Mutating a minibinder against a Nif11 domain-containing protein

An arginine stood out at the binding site of this Nif11 domain-containing protein, a positive charge beside a largely hydrophobic surface. The binder was an 88-residue minibinder. All structures and binding effects described here came from computation, not experiment.

Target: MSIIFVPPLITLLLSRESEKGSPLTEEEVNSIRDDAIAIGLDSETALAMAESRGYRDIDPENCWAEWLAFKSDK

Starting binder: SNYEFKSDEEAIKKFKEIIEEIKEIARKKGNKRLLEMAEEVEKLGNKSSGIFVIKTFAKAMLKLKIKDENLLETWLDDFIILFKLLSQ

That arginine, the target's Arg53, formed a salt bridge with Asp78 in the binder's fourth helix. The same helix laid Leu71 and Thr74 against the target's Pro7–Ser15 stretch, and Ile81, Leu82 and Leu85 around the target's Met49. The binder's third helix covered the target's Ile37 and Ile39. Each step mutated the best design so far, the incumbent, and was compared with it.

Under Leu82→Tyr, in the binder's fourth helix, predicted binding was preserved. The ring touched the same target residues as leucine had: Ile39, Leu41 and Met49. Elsewhere, binder Phe57 reached the target's Val6, while Phe52, Trp75 and Phe79 lost their contacts. The starting design remained the incumbent.

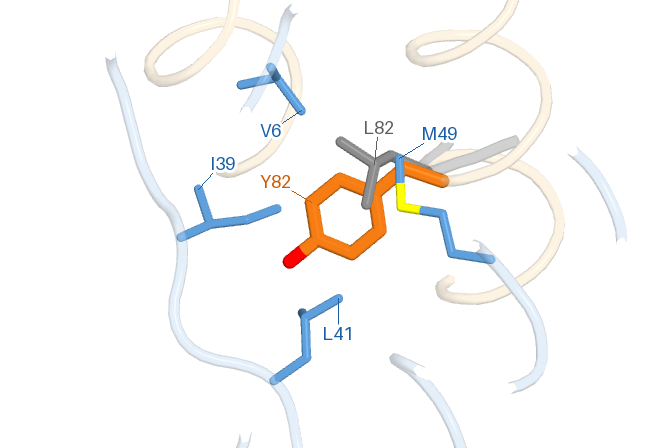
Leu82→Tyr near target Val6, Ile39, Leu41 and Met49, with the old side chain gray, the new one orange and target residues blue. Dashes in these pictures mark polar contacts in a single prediction; some don't hold up in repeat predictions, and the text doesn't count them.

Following Leu85→Ile, near the end of that helix, computed affinity was maintained. Leucine had touched the target's Thr45, Ala48 and Met49, whereas isoleucine kept only Ala48. That suggested the lost contacts contributed little. Leucine stayed.

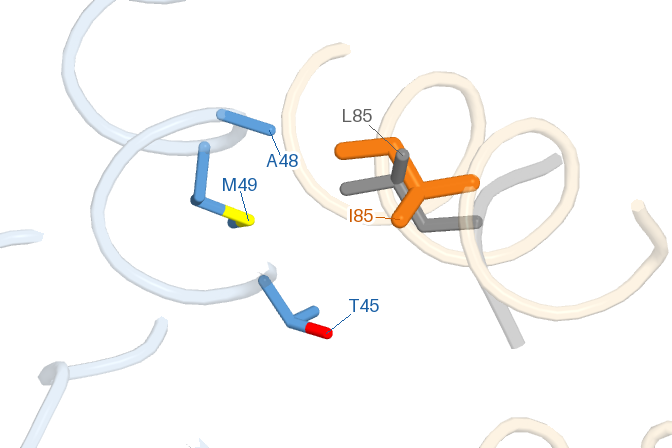
Leu85→Ile near target Thr45, Ala48 and Met49.

With Asp78→Val, affinity was expected to fall sharply. Aspartate had rested against the target's Val6 and Met49 while pairing with Arg53. Valine had no polar group to offer the arginine, a plausible cause, although no reliable bound arrangement emerged to inspect.

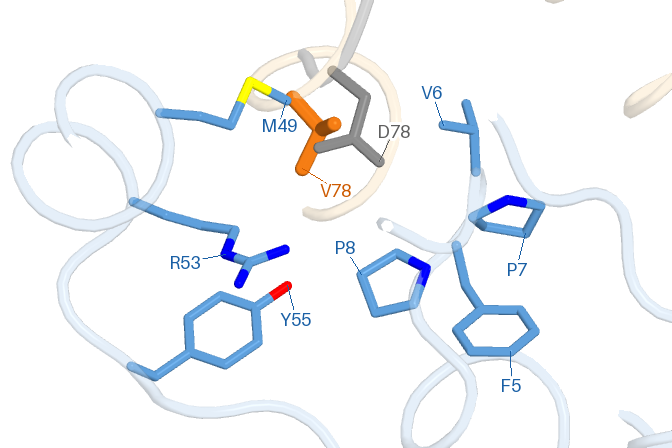
Asp78→Val near target Val6, Met49 and Arg53.

Asp78→Gly strongly disfavored binding in the model. Again the complex could not be placed with confidence. Glycine removed the side chain that had met the target's Arg53, and its flexibility may also have loosened the helix.

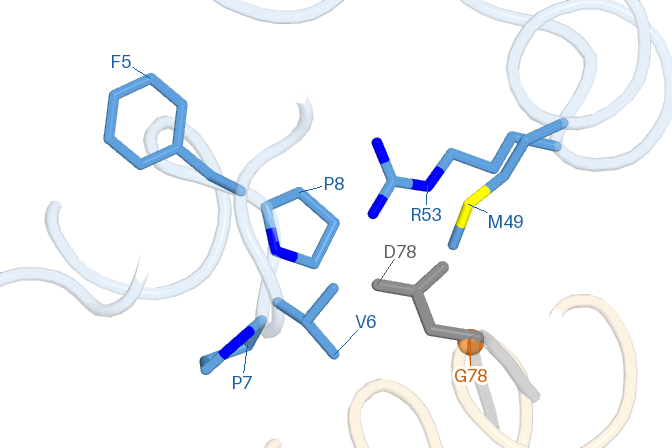
Asp78→Gly near target Val6, Met49 and Arg53.

Computationally, the binder carrying Asp78→Asn bound comparably to the incumbent. Asparagine replaced the salt bridge with a hydrogen bond to the target's Arg53, kept Met49 and touched Pro8 instead of Val6. Binder Ile81 also reached Arg53. A neutral polar group of aspartate's size apparently sufficed, but aspartate was retained.

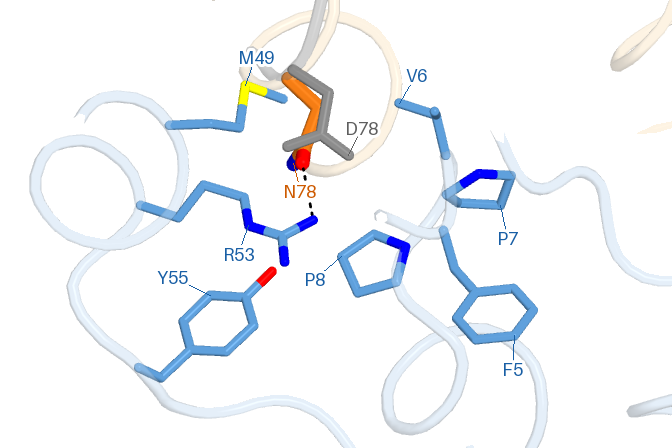
Asp78→Asn near target Pro8, Met49 and Arg53.

The binder bearing Leu71→Ile, early in the fourth helix, was predicted to engage the target about as tightly as the incumbent. Isoleucine kept the target's Pro7, Thr11 and Ser15 but let go of Leu12. Among other shifts, binder Leu64 lost its backbone hydrogen bond to the target's Arg16. Either aliphatic shape seemed acceptable, and leucine stayed.

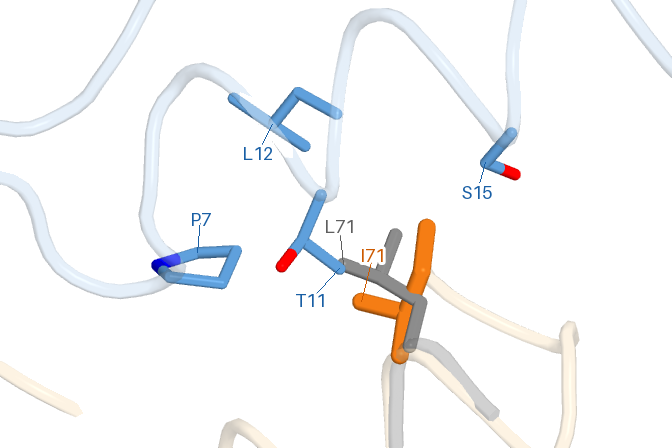
Leu71→Ile near target Pro7, Thr11, Leu12 and Ser15.

Modelled binding was preserved under Phe79→Tyr, also in the fourth helix. Either ring leaned on the target's Val6, which binder Leu82 now touched too. The added hydroxyl found no target partner, and the mutation was not kept.

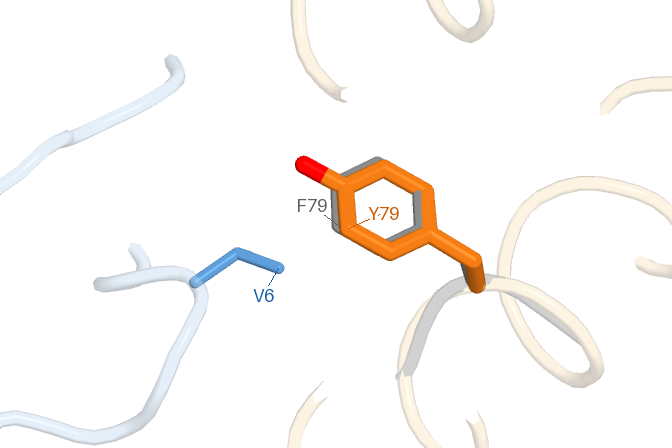
Phe79→Tyr beside target Val6.

After Phe79→Val, predicted affinity held level. The smaller side chain lost the target's Val6 and made no other stable contact, while binder Asp78 picked up the target's Pro8. The ring's contact therefore looked dispensable, though the incumbent stood.

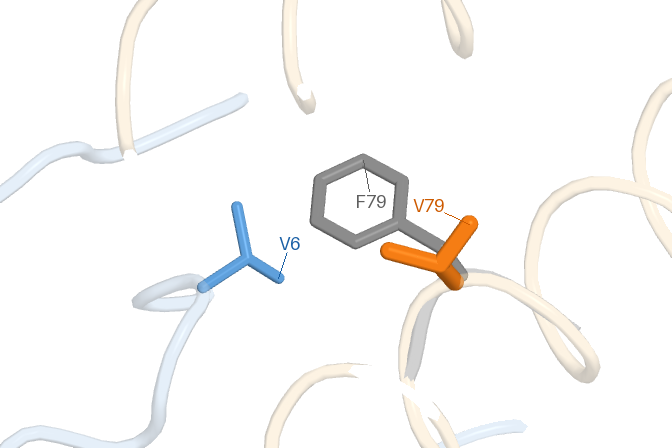
Phe79→Val beside target Val6.

With Ala60→Met, in the third helix, affinity was expected to decrease. Alanine had touched only the target's Ile37. Methionine added Val6 and Pro7, but binder Ile66 lost its own hold on Pro7. The longer side chain may have crowded a spot that already fitted well.

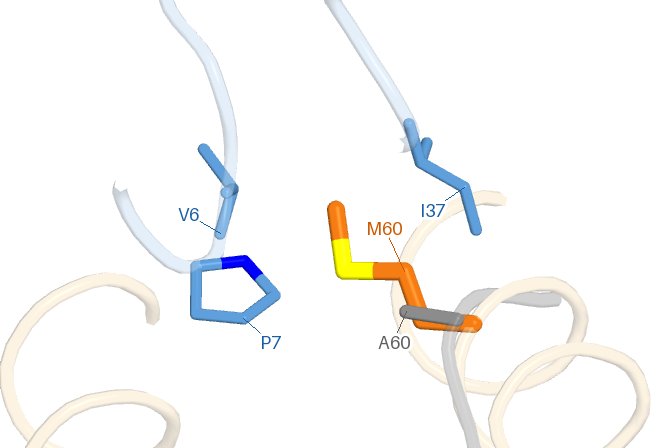
Ala60→Met near target Val6, Pro7 and Ile37.

Asp78→Glu disfavored binding in the prediction. The salt bridge to the target's Arg53 survived, and glutamate touched Pro8 and Met49, but binder Leu71 lost the target's Leu12 and binder Thr74 lost Pro8. The extra methylene probably nudged the helix out of place, so charge alone was not enough.

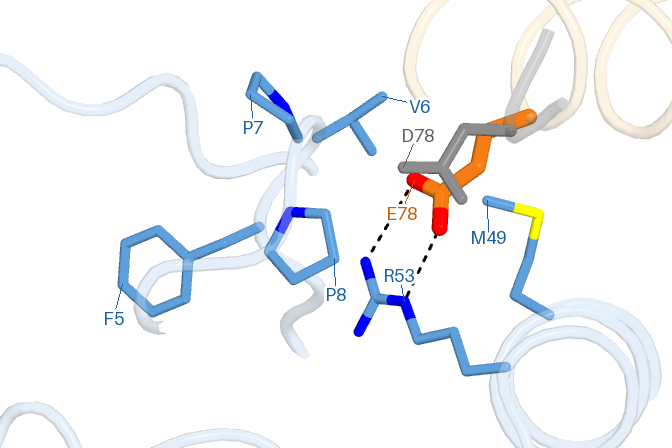
Asp78→Glu near target Pro8, Met49 and Arg53.

In the computation, the binder with Gly50→Glu, in the loop before the third helix, bound more favorably than the incumbent. Neither residue had a lasting target contact, and binder Lys63 lost its hydrogen bond to the backbone of the target's Asp35. The contacts did not explain the gain, though a less flexible loop was one possibility. This design became the incumbent.

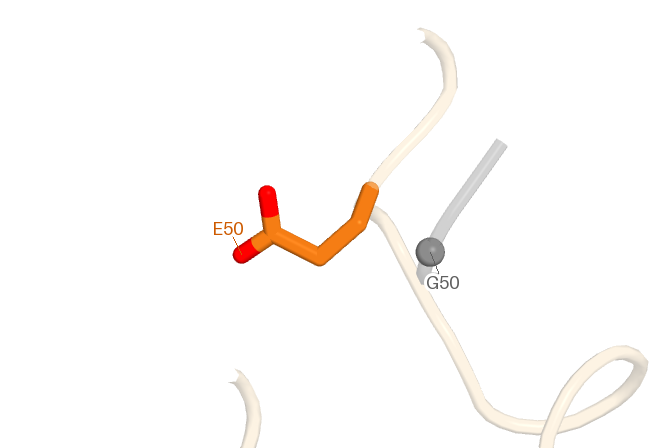
Gly50→Glu, with no target residue close enough to draw.

The binder bearing Phe83→Glu, in the fourth helix, was modelled as engaging the target more tightly than the incumbent. Neither side chain held on to the target. Binder Phe57 gained the target's Val6, while Trp75 lost the target's Pro7 and Phe79 lost Val6. Any benefit was presumably indirect, perhaps through repacking of the helices. The new incumbent carried both Glu50 and Glu83.

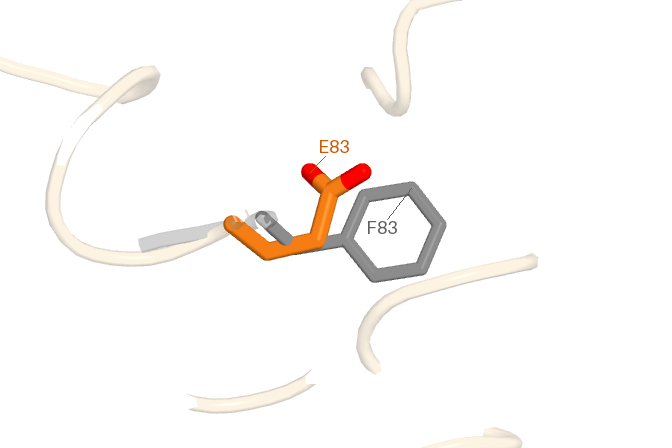
Phe83→Glu, with no target residue near enough to show.

Under Leu82→Tyr, now on this background, predicted binding was severely impaired. Leucine here touched the target's Leu41 and Met49, and tyrosine kept both and added Ile39. These were the contacts it had made harmlessly before, so they could not account for the drop. Tolerance of the ring evidently depended on the rest of the binder.

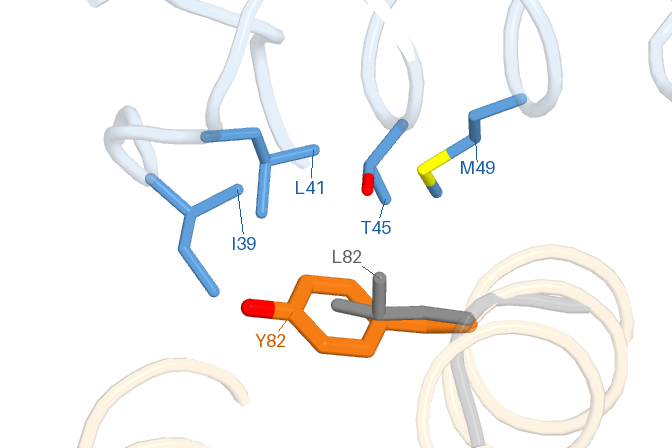
Leu82→Tyr near target Ile39, Leu41, Thr45 and Met49.

Following Gly45→Ala, in the binder's second helix, computed affinity was maintained. Alanine generally suits a helix better than glycine, but neither residue had a stable target contact, and the incumbent stayed.

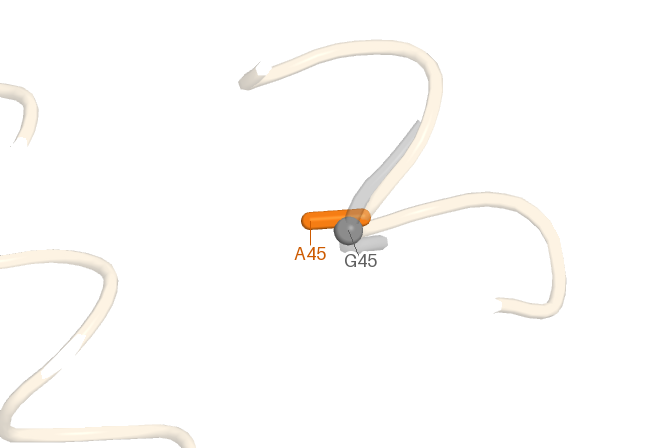
Gly45→Ala, with no target residue within drawing range.

With Ile66→Leu, in the loop between the third and fourth helices, affinity was expected to stay put. Both isomers rested on the target's Pro7. Binder Ala60 gained the target's Val6, and binder Asp68 formed a hydrogen bond to the target's Ser15, with no net benefit. Isoleucine was retained.

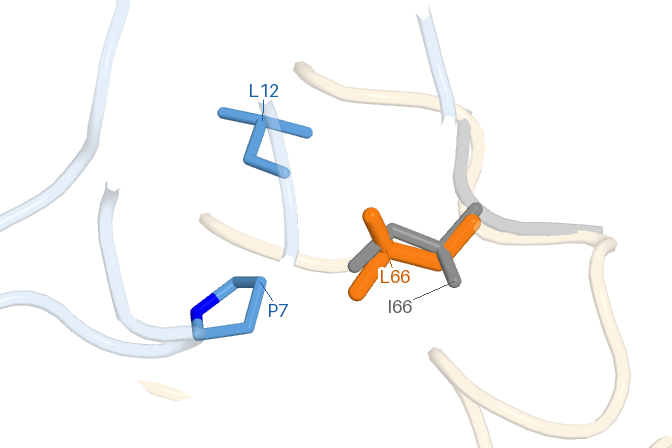
Ile66→Leu near target Pro7 and Leu12.

Asp78→Ile disfavored modelled binding. Aspartate in the incumbent touched the target's Met49 and paired with Arg53. Isoleucine lay against Pro8, Met49 and Arg53 but could form neither a salt bridge nor a side-chain hydrogen bond. The added hydrophobic contact apparently failed to compensate.

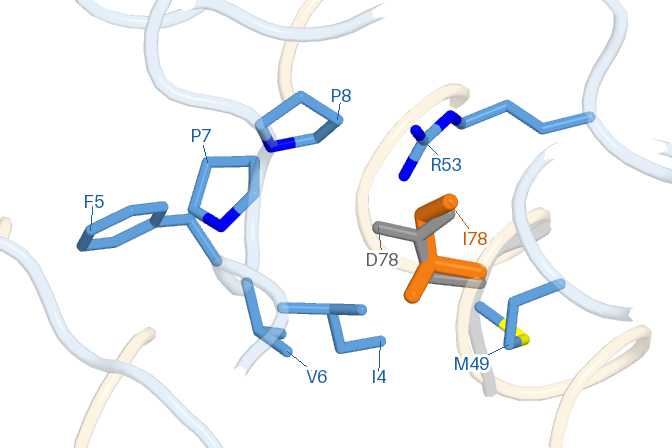
Asp78→Ile near target Pro8, Met49 and Arg53.

By computation, the binder carrying Asn70→Ile, near the start of the fourth helix, bound comparably to the incumbent. Asparagine had made no persistent target contact, and isoleucine only grazed the target's Thr11. Binder Asp68 again gained a hydrogen bond to the target's Ser15. The position seemed too peripheral to reward a hydrophobic residue, and the mutation was dropped.

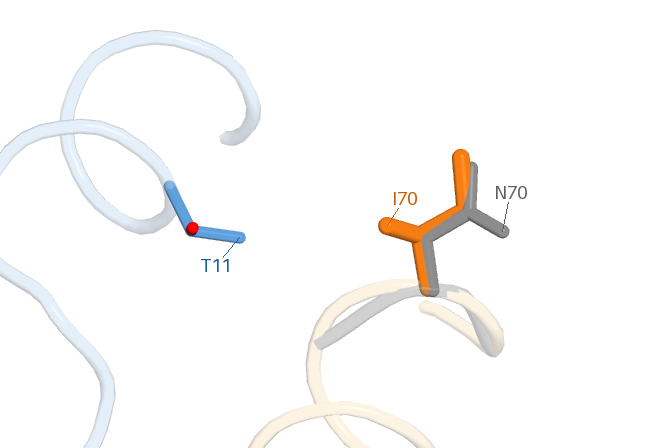
Asn70→Ile beside target Thr11.

The best design overall was Gly50→Glu + Phe83→Glu. Its predicted binding was far better than the starting binder's, and its interface was modelled with confidence.

Final binder: SNYEFKSDEEAIKKFKEIIEEIKEIARKKGNKRLLEMAEEVEKLGNKSSEIFVIKTFAKAMLKLKIKDENLLETWLDDFIILEKLLSQ

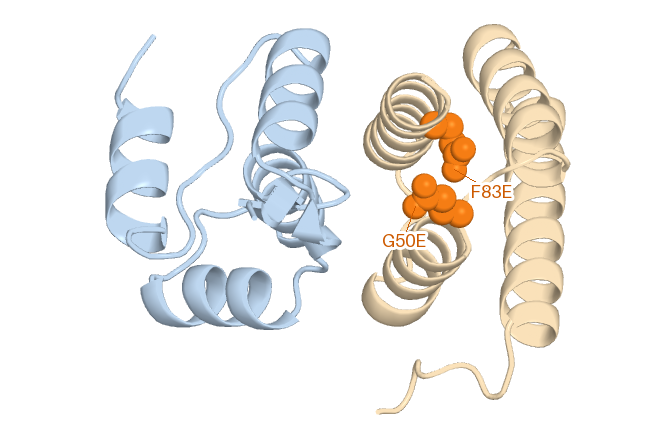
The final complex, with the target pale blue, the binder pale orange and the side chains that differ from the start as orange spheres.

For this target, the predictions favored a mostly hydrophobic face with one well-fitted polar partner for the target's Arg53. At binder position 78 that meant a short polar side chain, aspartate or asparagine. Longer glutamate and nonpolar isoleucine did worse, and valine and glycine much worse.

Around it, aliphatic binder residues carried much of the interface: Ile81, Leu82 and Leu85 around the target's Met49, Leu64 on the target's Leu12 and Ile37, and Ile66 and Leu71 on the target's Pro7. Leucine and isoleucine were interchangeable at binder positions 66, 71 and 85. In the third helix, Phe52 and Thr56 covered the target's Ile39 and Phe57 met the target's Val6, though none of those three was mutated.

The predictions argued against extra bulk at binder positions 60 and 82, where alanine and leucine were the safer choices even though larger residues could touch more of the target. They favored glutamate at binder positions 50 and 83, neither of which made steady contact, so positions off the interface also deserved attention.